How can a binder cover oily side chains without stranding the charged ones beside them? That is the problem posed by this PqqD family protein from a Candidatus Aenigmatarchaeota archaeon, where aromatic, aliphatic and charged residues share a surface of strands and helices. All structures and binding outcomes here are computed, and none is measured.

The target sequence is: MENEFLMKRPLKASSLKVIEYIGGLYATFDGERYWRLEKWAWEILKLCDGKKSVAEIARIIAEDVQMSFEETIKGLKPILEEFEKAGFIKYV

The starting binder, a nanobody numbered sequentially along its chain, is: QLQLVESGGGLVQAGGSLRLSCTASGRTDYMGWFRQGPGKEREFVARIRWSDGSTYYADSVKGRFTISRDNAKNTLYLQMNSLKSEDTAVYYCAADEESRGSAYVGLLSWGKGTRVTVSS

The predicted pose of the binder on its target:
């Protein structure tokens, strides 16, 4: 397990607009390119406040979904990688 | 790469009706319609979840527009009734692009759009 990753603090981009409709969520920076955003992904993104470490986020999720910390980190890592790839987060 | 082709746009008088079609080269679980009016940002109109057929509409079109699908033709429809001048826009068919590495985020693919003009 990479301890450096666990101490990183993801921050959701302030320019990202998230549009909630009944039955769906969509994200866009510019009103031209859109991503569909799953509800679970949005819940994780809301935790990315630049103050919580990845470890702290993982503990919140693990308690909420009743999973081990290690299993939660395993699932969270690829999600955060996709967020960073899309520009939804940066690490501060 | 998913391809989306819209058709059915045109000029129609207020109070009239128009049916838009969108043919997709493949299937995704979510397909829908967005529109962009003159000087406005693109906005959600309606969507359908392919797996269970559930539909959702923007408040501005609810009760006037109906989204539907034809699984055999891999085609999405938007029936637009009681059209208003405010409905003038380019209408875009949208669907999840097939993506790798994430079940939580899907980039949308768009068609080129079909223009709807509602005259008074």
């Amino acid at each position: 397990m990479e301890n450096e990753f666990l101490m990183k603090r993801p921050l959701k981009a302030s320019s990202l607009k998230v549009i909630e409709y009944i039955g769906g969520l969509y994200a866009t920076f510019d009103g031209e390119r859109y991503w569909r955003l799953e509800k679970w992904a949005w819940e994780i993104l809301k935790l990315c406040d630049g103050k919580k470490s990845v470890a702290e986020i993982a503990r919140i999720i693990a308690e909420d979904v009743q999973m081990s910390f290690e299993e939660t980190i395993k699932g969270l890592k690829p999600i955060l990688e996709e967020f960073e790839k899309a520009g939804f987060i940066k690490y501060v | 790469q998913l391809q989306l082709v819209e058709s059915g746009g045109g000029l129609v008088q207020a109070g009239g009706s128009l049916r838009l079609s969108c043919t997709a080269s493949g299937r995704t679980d979510y397909m829908g319609w967005f529109r962009q009016g003159p000087g406005k940002e693109r906005e959600f109109v309606a969507r359908i979840r392919w797996s269970d057929g559930s539909t959702y509409y923007a408040d501005s079109v609810k009760g006037r527009f109906t989204i539907s699908r034809d699984n055999a033709k891999n085609t999405l429809y938007l029936q637009m009734n009681s059209l208003k001048s405010e409905d003038t826009a380019v209408y875009y068919c949208a669907a999840d692009e097939e993506s790798r590495g994430s079940a939580y985020v899907g980039l949308l693919s768009w068609g080129k759009g079909t223009r709807v003009t509602v005259s008074s």

Each design is built on and compared with the reference, the best design so far. All mutations are in the binder. The first reference is the starting nanobody, which has no reliable modelled position on the target.

What happens when Y56L and Y104D replace two tyrosines? Predicted binding is essentially unchanged, and the reference stays. One ring becomes a branched hydrocarbon and the other an acid, but neither version docks clearly enough to assign contacts.

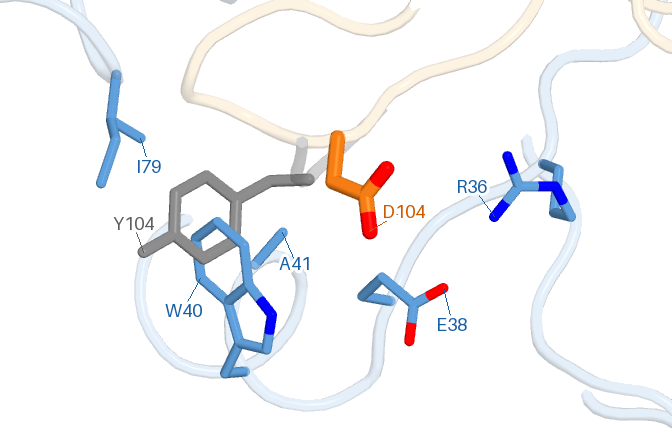
Y104D is shown with the old side chain gray, the new one orange, and target R36, E38, W40 and I79 blue. Only one of the repeated predictions is pictured each time, with dashes for its possible hydrogen bonds; the discussion ignores those that don't recur across predictions.

How do G101L and Y104F, both in the long CDR3 loop, fare? They bring a predicted loss. The loop becomes more hydrophobic, yet its placement remains uncertain.

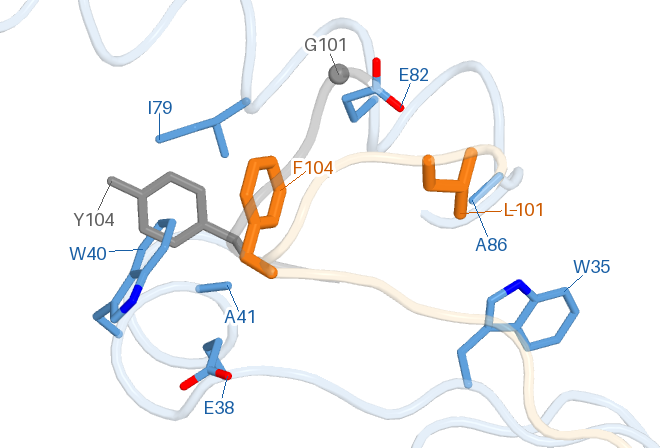
Y104F and G101L appear with target W35, W40, I79 and E82.

What about rearranging the loop's charges with D96I, R100D and G106D? A loss is predicted. The loop grows more negative overall, though no trustworthy contact links that to the outcome.

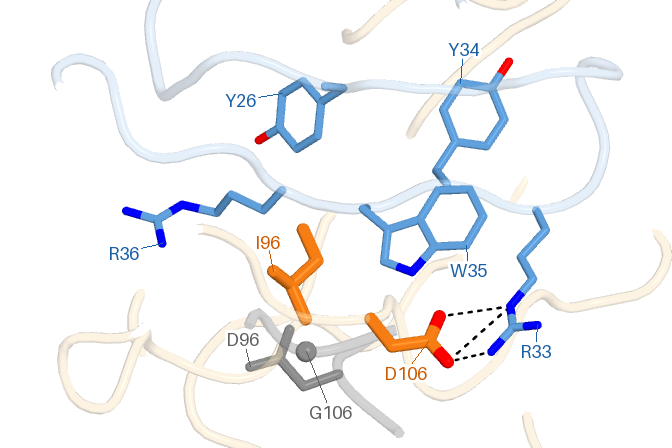
G106D and D96I are drawn with target Y34, W35 and R36, the old binder overlaid on the new pose.

Do R47H, Y104F and L107W help? Together they give a predicted loss. Histidine is shorter than arginine and mostly neutral, while tryptophan adds bulk, but what either touches is unresolved.

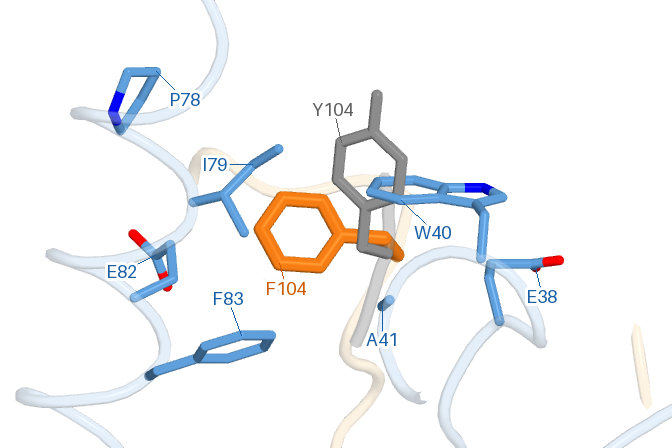
Y104F is shown with target W40, P78, I79 and E82.

What follows from enlarging three loop residues through A103R, V105W and L107W? The result is a predicted loss. Two tryptophans offer plenty of surface to bury, yet no convincing fit emerges.

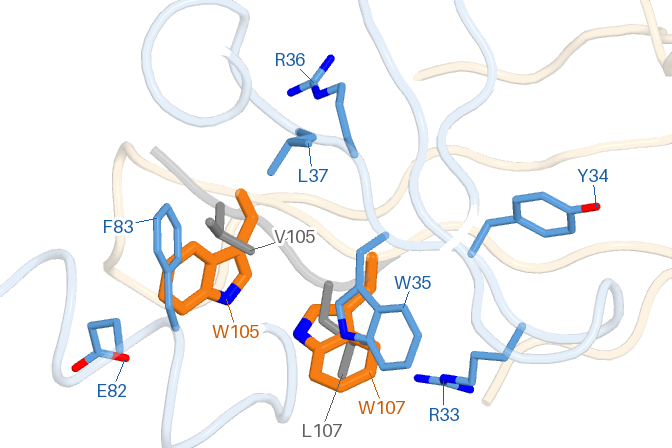
V105W and L107W appear with target R33, W35, L37 and F83.

How about two lysines, R47K and D96K? This pair also yields a predicted loss. Position 47 keeps its charge and position 96 reverses it, with no dependable partner for either.

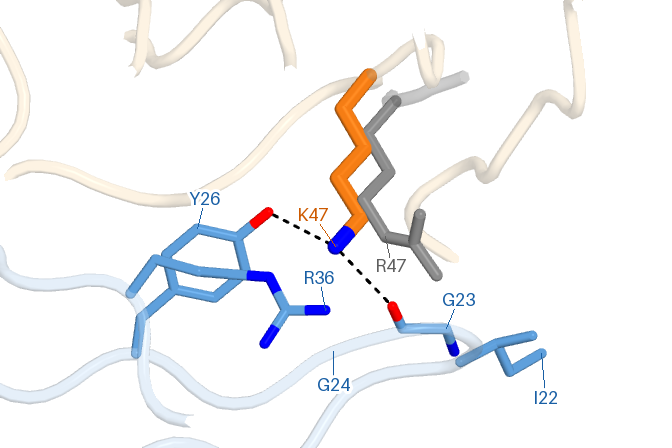
R47K is drawn with target I22, G23, Y26 and R36.

Where do Y30D, D96E and L108F lead? They lead to a predicted loss. The first loop trades a ring for an acid, while CDR3 gains a longer acid and a ring. The docking is too uncertain to say which matters.

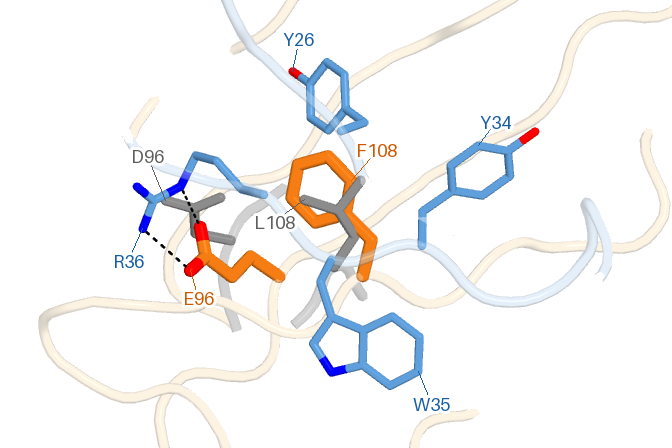
L108F and D96E appear with target Y26, Y34, W35 and R36.

What if two charges become aromatic rings, through D96W and R100Y? Again the prediction is a loss. Rings are generally easier to bury than charges, but these find no well-defined seat.

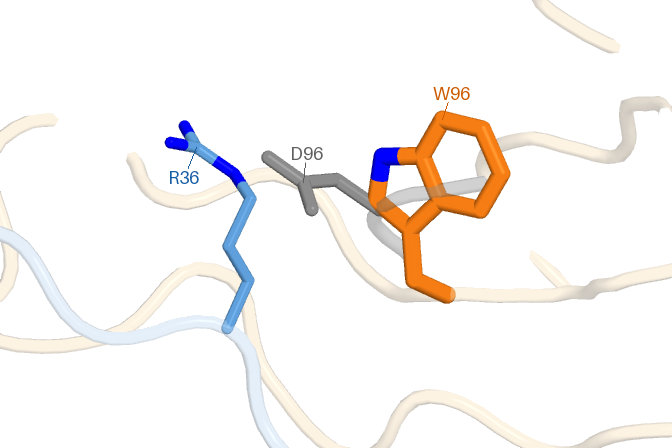
D96W is shown with target R36.

Can Y56W, G101Y and Y104W improve on the reference? No, they produce a predicted loss. All three positions grow and a flexible glycine disappears, while the binder's orientation stays unsettled.

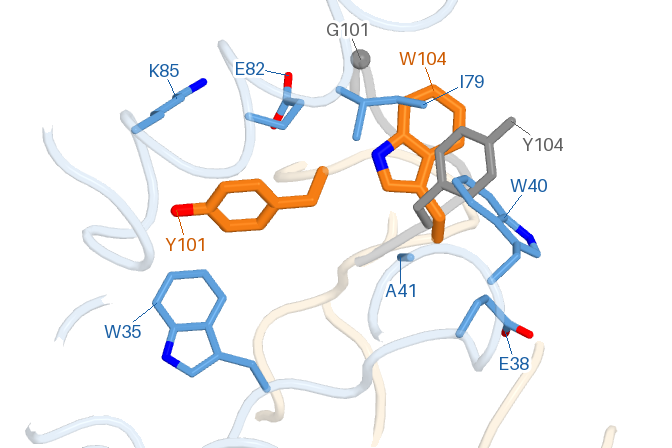
Y104W and G101Y appear with target W35, W40, E82 and K85.

What comes of A103Y, Y104R and L107F? A predicted loss follows. The tyrosine effectively moves back one place and a positive charge takes its spot, with no credible contacts to explain the cost.

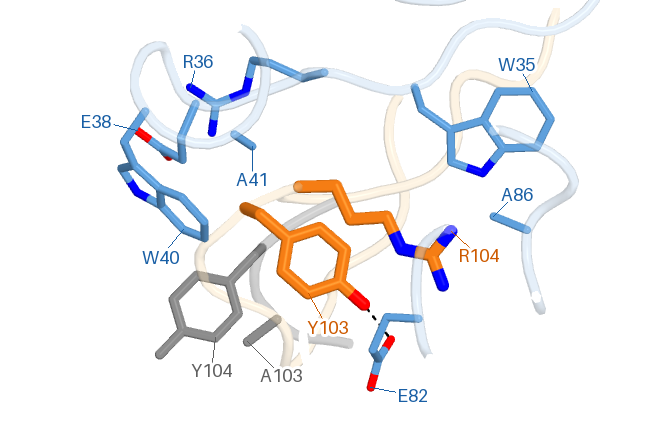
Y104R and A103Y are drawn with target E38, W40 and E82, the old binder superimposed on the new pose.

How does the loop take D96I, G101S and Y104M? The design shows a predicted loss. It gives up an acid, a glycine and a ring, and still cannot be placed with confidence.

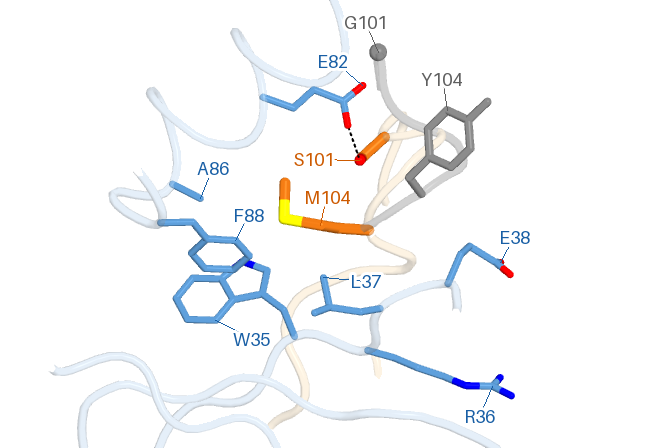
Y104M and G101S appear with target W35, L37, E82 and F88.

What do Y56R, D96G and V105I achieve? They amount to a predicted loss. Isoleucine adds just one carbon, while the other mutations make the binder more positive. Their effects cannot be separated, and the geometry remains doubtful.

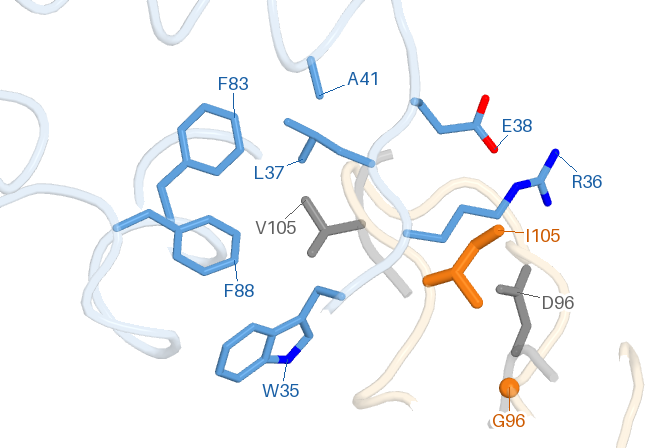
V105I and D96G are shown with target R36, L37, F83 and F88.

Does the combination A103K, L107Q and L108Y suit the site? It registers a predicted loss, so the starting nanobody is still the reference. Three hydrocarbon side chains acquire polar groups, whose surroundings are unclear.

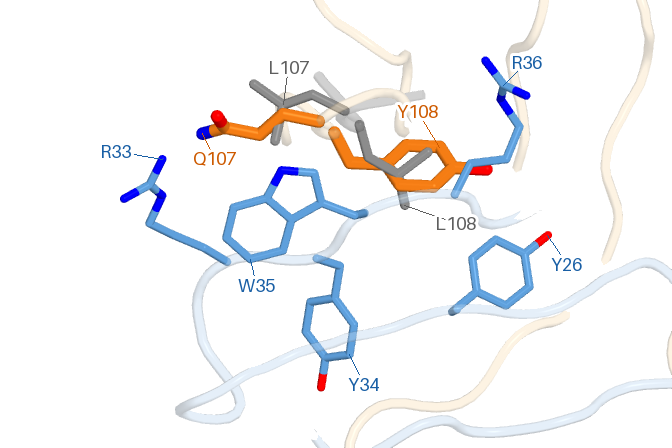
L108Y and L107Q appear with target Y26, R33, Y34 and W35.

What happens with the neighbouring mutations V105I and G106Y? They give a large predicted gain, and this design becomes the reference. Where there was no reliable arrangement, binder I105 now nestles against target W35, L37, F83 and F88, a hydrophobic cluster well suited to a branched hydrocarbon, and also touches target E82. Binder Y106 lies against target R36 and E38, and its backbone hydrogen-bonds to that of R36.

Isoleucine may fill the cluster better than valine, and replacing glycine may steady the loop against the target strand. Neither mutation is tested alone, however, and V105I was not enough alongside Y56R and D96G.

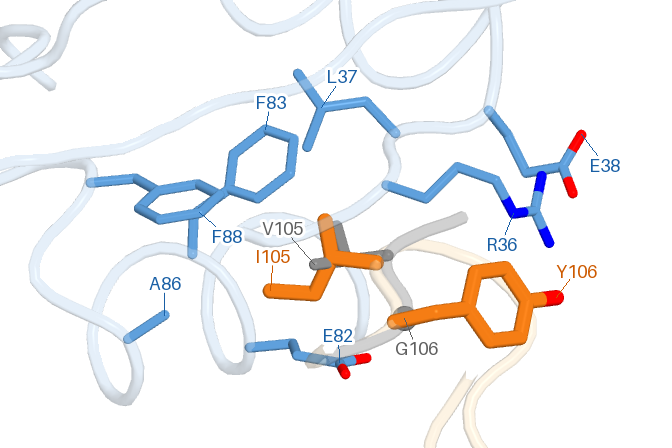
V105I and G106Y are drawn with target R36, L37, E38, F83 and F88.

How do Y30D, R47Y and Y106F affect this interface? They cause a predicted loss and are dropped. Binder position 30 exchanges packing on target R36 for a salt bridge with it. Binder R47 had hydrogen-bonded to the backbone of target G23 while sitting near the like charge of R36, whereas Y47 touches and hydrogen-bonds to that arginine.

These changes look attractive, but binder F106, while keeping its backbone bond and packing with target R36, loses target E38, and binder F34 parts from target Y34. Those lost contacts, or the cost of stripping water from the new acid, may outweigh the added bonds.

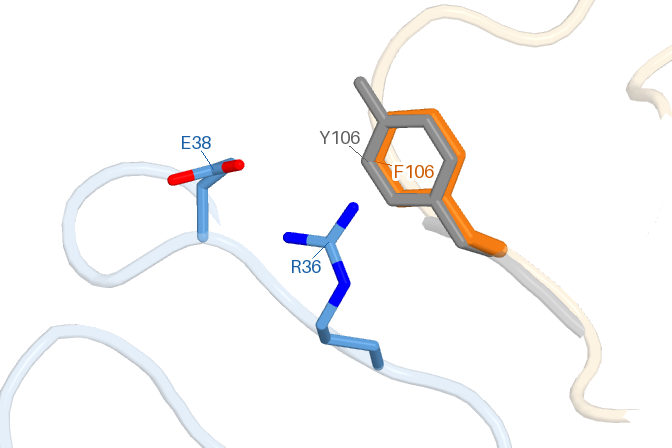
Y106F is shown with target R36 and E38.

What about Y30V, R47T and L108I? Here the answer is a predicted gain, and all three enter the reference. Binder V30 still rests on target R36, as the tyrosine did. Binder T47 gives up the bond to target G23, removes a positive charge near target R36, and meets target Y21. Binder I108 keeps leucine's contacts with target Y26 and Y34, including the backbone bond to Y34, and adds target W35 and R36.

Elsewhere, binder Y56 reaches target Y21, and binder R49 forms a salt bridge with target E38, though it also approaches the like-charged R36. Binder F34 and R42 lose, respectively, packing and a hydrogen bond with target Y34, and binder W110 loses its bond to target E32. Compact, branched side chains may let the surfaces settle together better, but the credit belongs to the set.

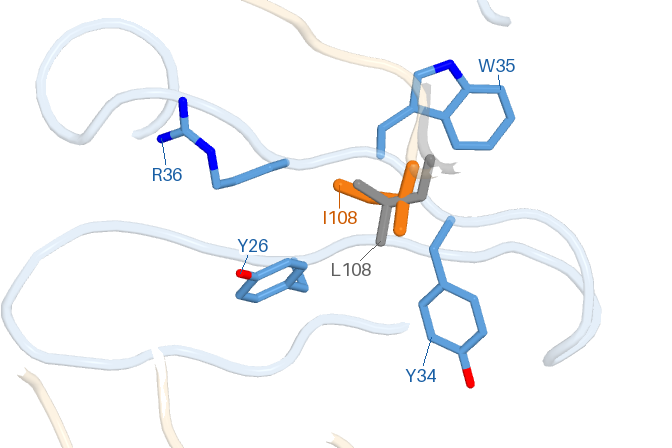
L108I appears with target Y26, Y34, W35 and R36.

What do E97D, E98P and S99E do in CDR3? They bring a predicted gain and are kept. None of these positions holds a steady target contact before or after. Binder Y104 picks up target P78 but loses its backbone bond to target E38, and binder I108 leaves target R36. Proline might favour a useful loop shape, but the contacts do not explain the gain.

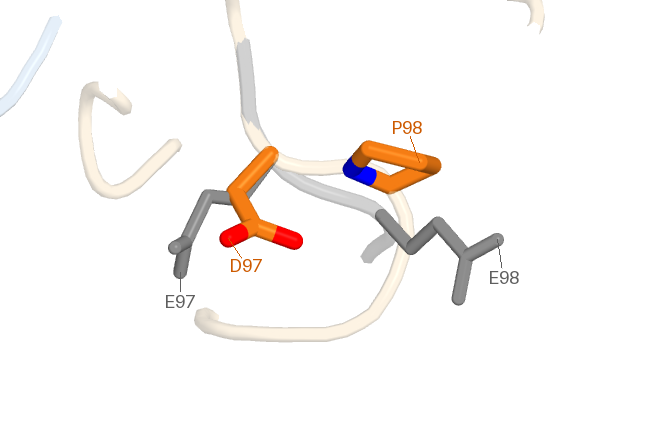
E97D and E98P are shown, with no target residue near enough to draw.

This last design is the best overall, carrying Y30V, R47T, E97D, E98P, S99E, V105I, G106Y and L108I. Its predicted gain over the start is large, and its interface is modelled with moderate confidence.

Its sequence is: QLQLVESGGGLVQAGGSLRLSCTASGRTDVMGWFRQGPGKEREFVATIRWSDGSTYYADSVKGRFTISRDNAKNTLYLQMNSLKSEDTAVYYCAADDPERGSAYIYLISWGKGTRVTVSS

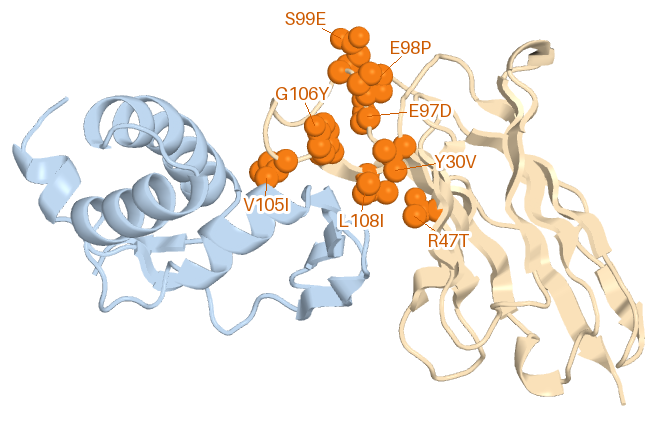
The final complex has the target pale blue, the binder pale orange, and side chains that differ from the start as orange spheres.

So what does this target want? The predictions favour an aromatic and aliphatic stretch at binder positions 104 to 108. Y104 covers target W40, P78, I79 and E82, I105 occupies the hydrophobic cluster, and L107 leans on target R33 and W35. Y106 and I108 combine side-chain packing with backbone bonds to the target strand. Around this core, the favoured design has small branched residues at 30 and 47, aromatic F44 and Y56 against target Y21, and salt bridges from binder D96 to target R36 and from binder R49 to target E38.

The predictions discourage replacing binder D96 or L107, since every such design loses, although always with other mutations and without a reliable pose. They also caution against adding large rings indiscriminately, or assuming that a new salt bridge repays lost packing.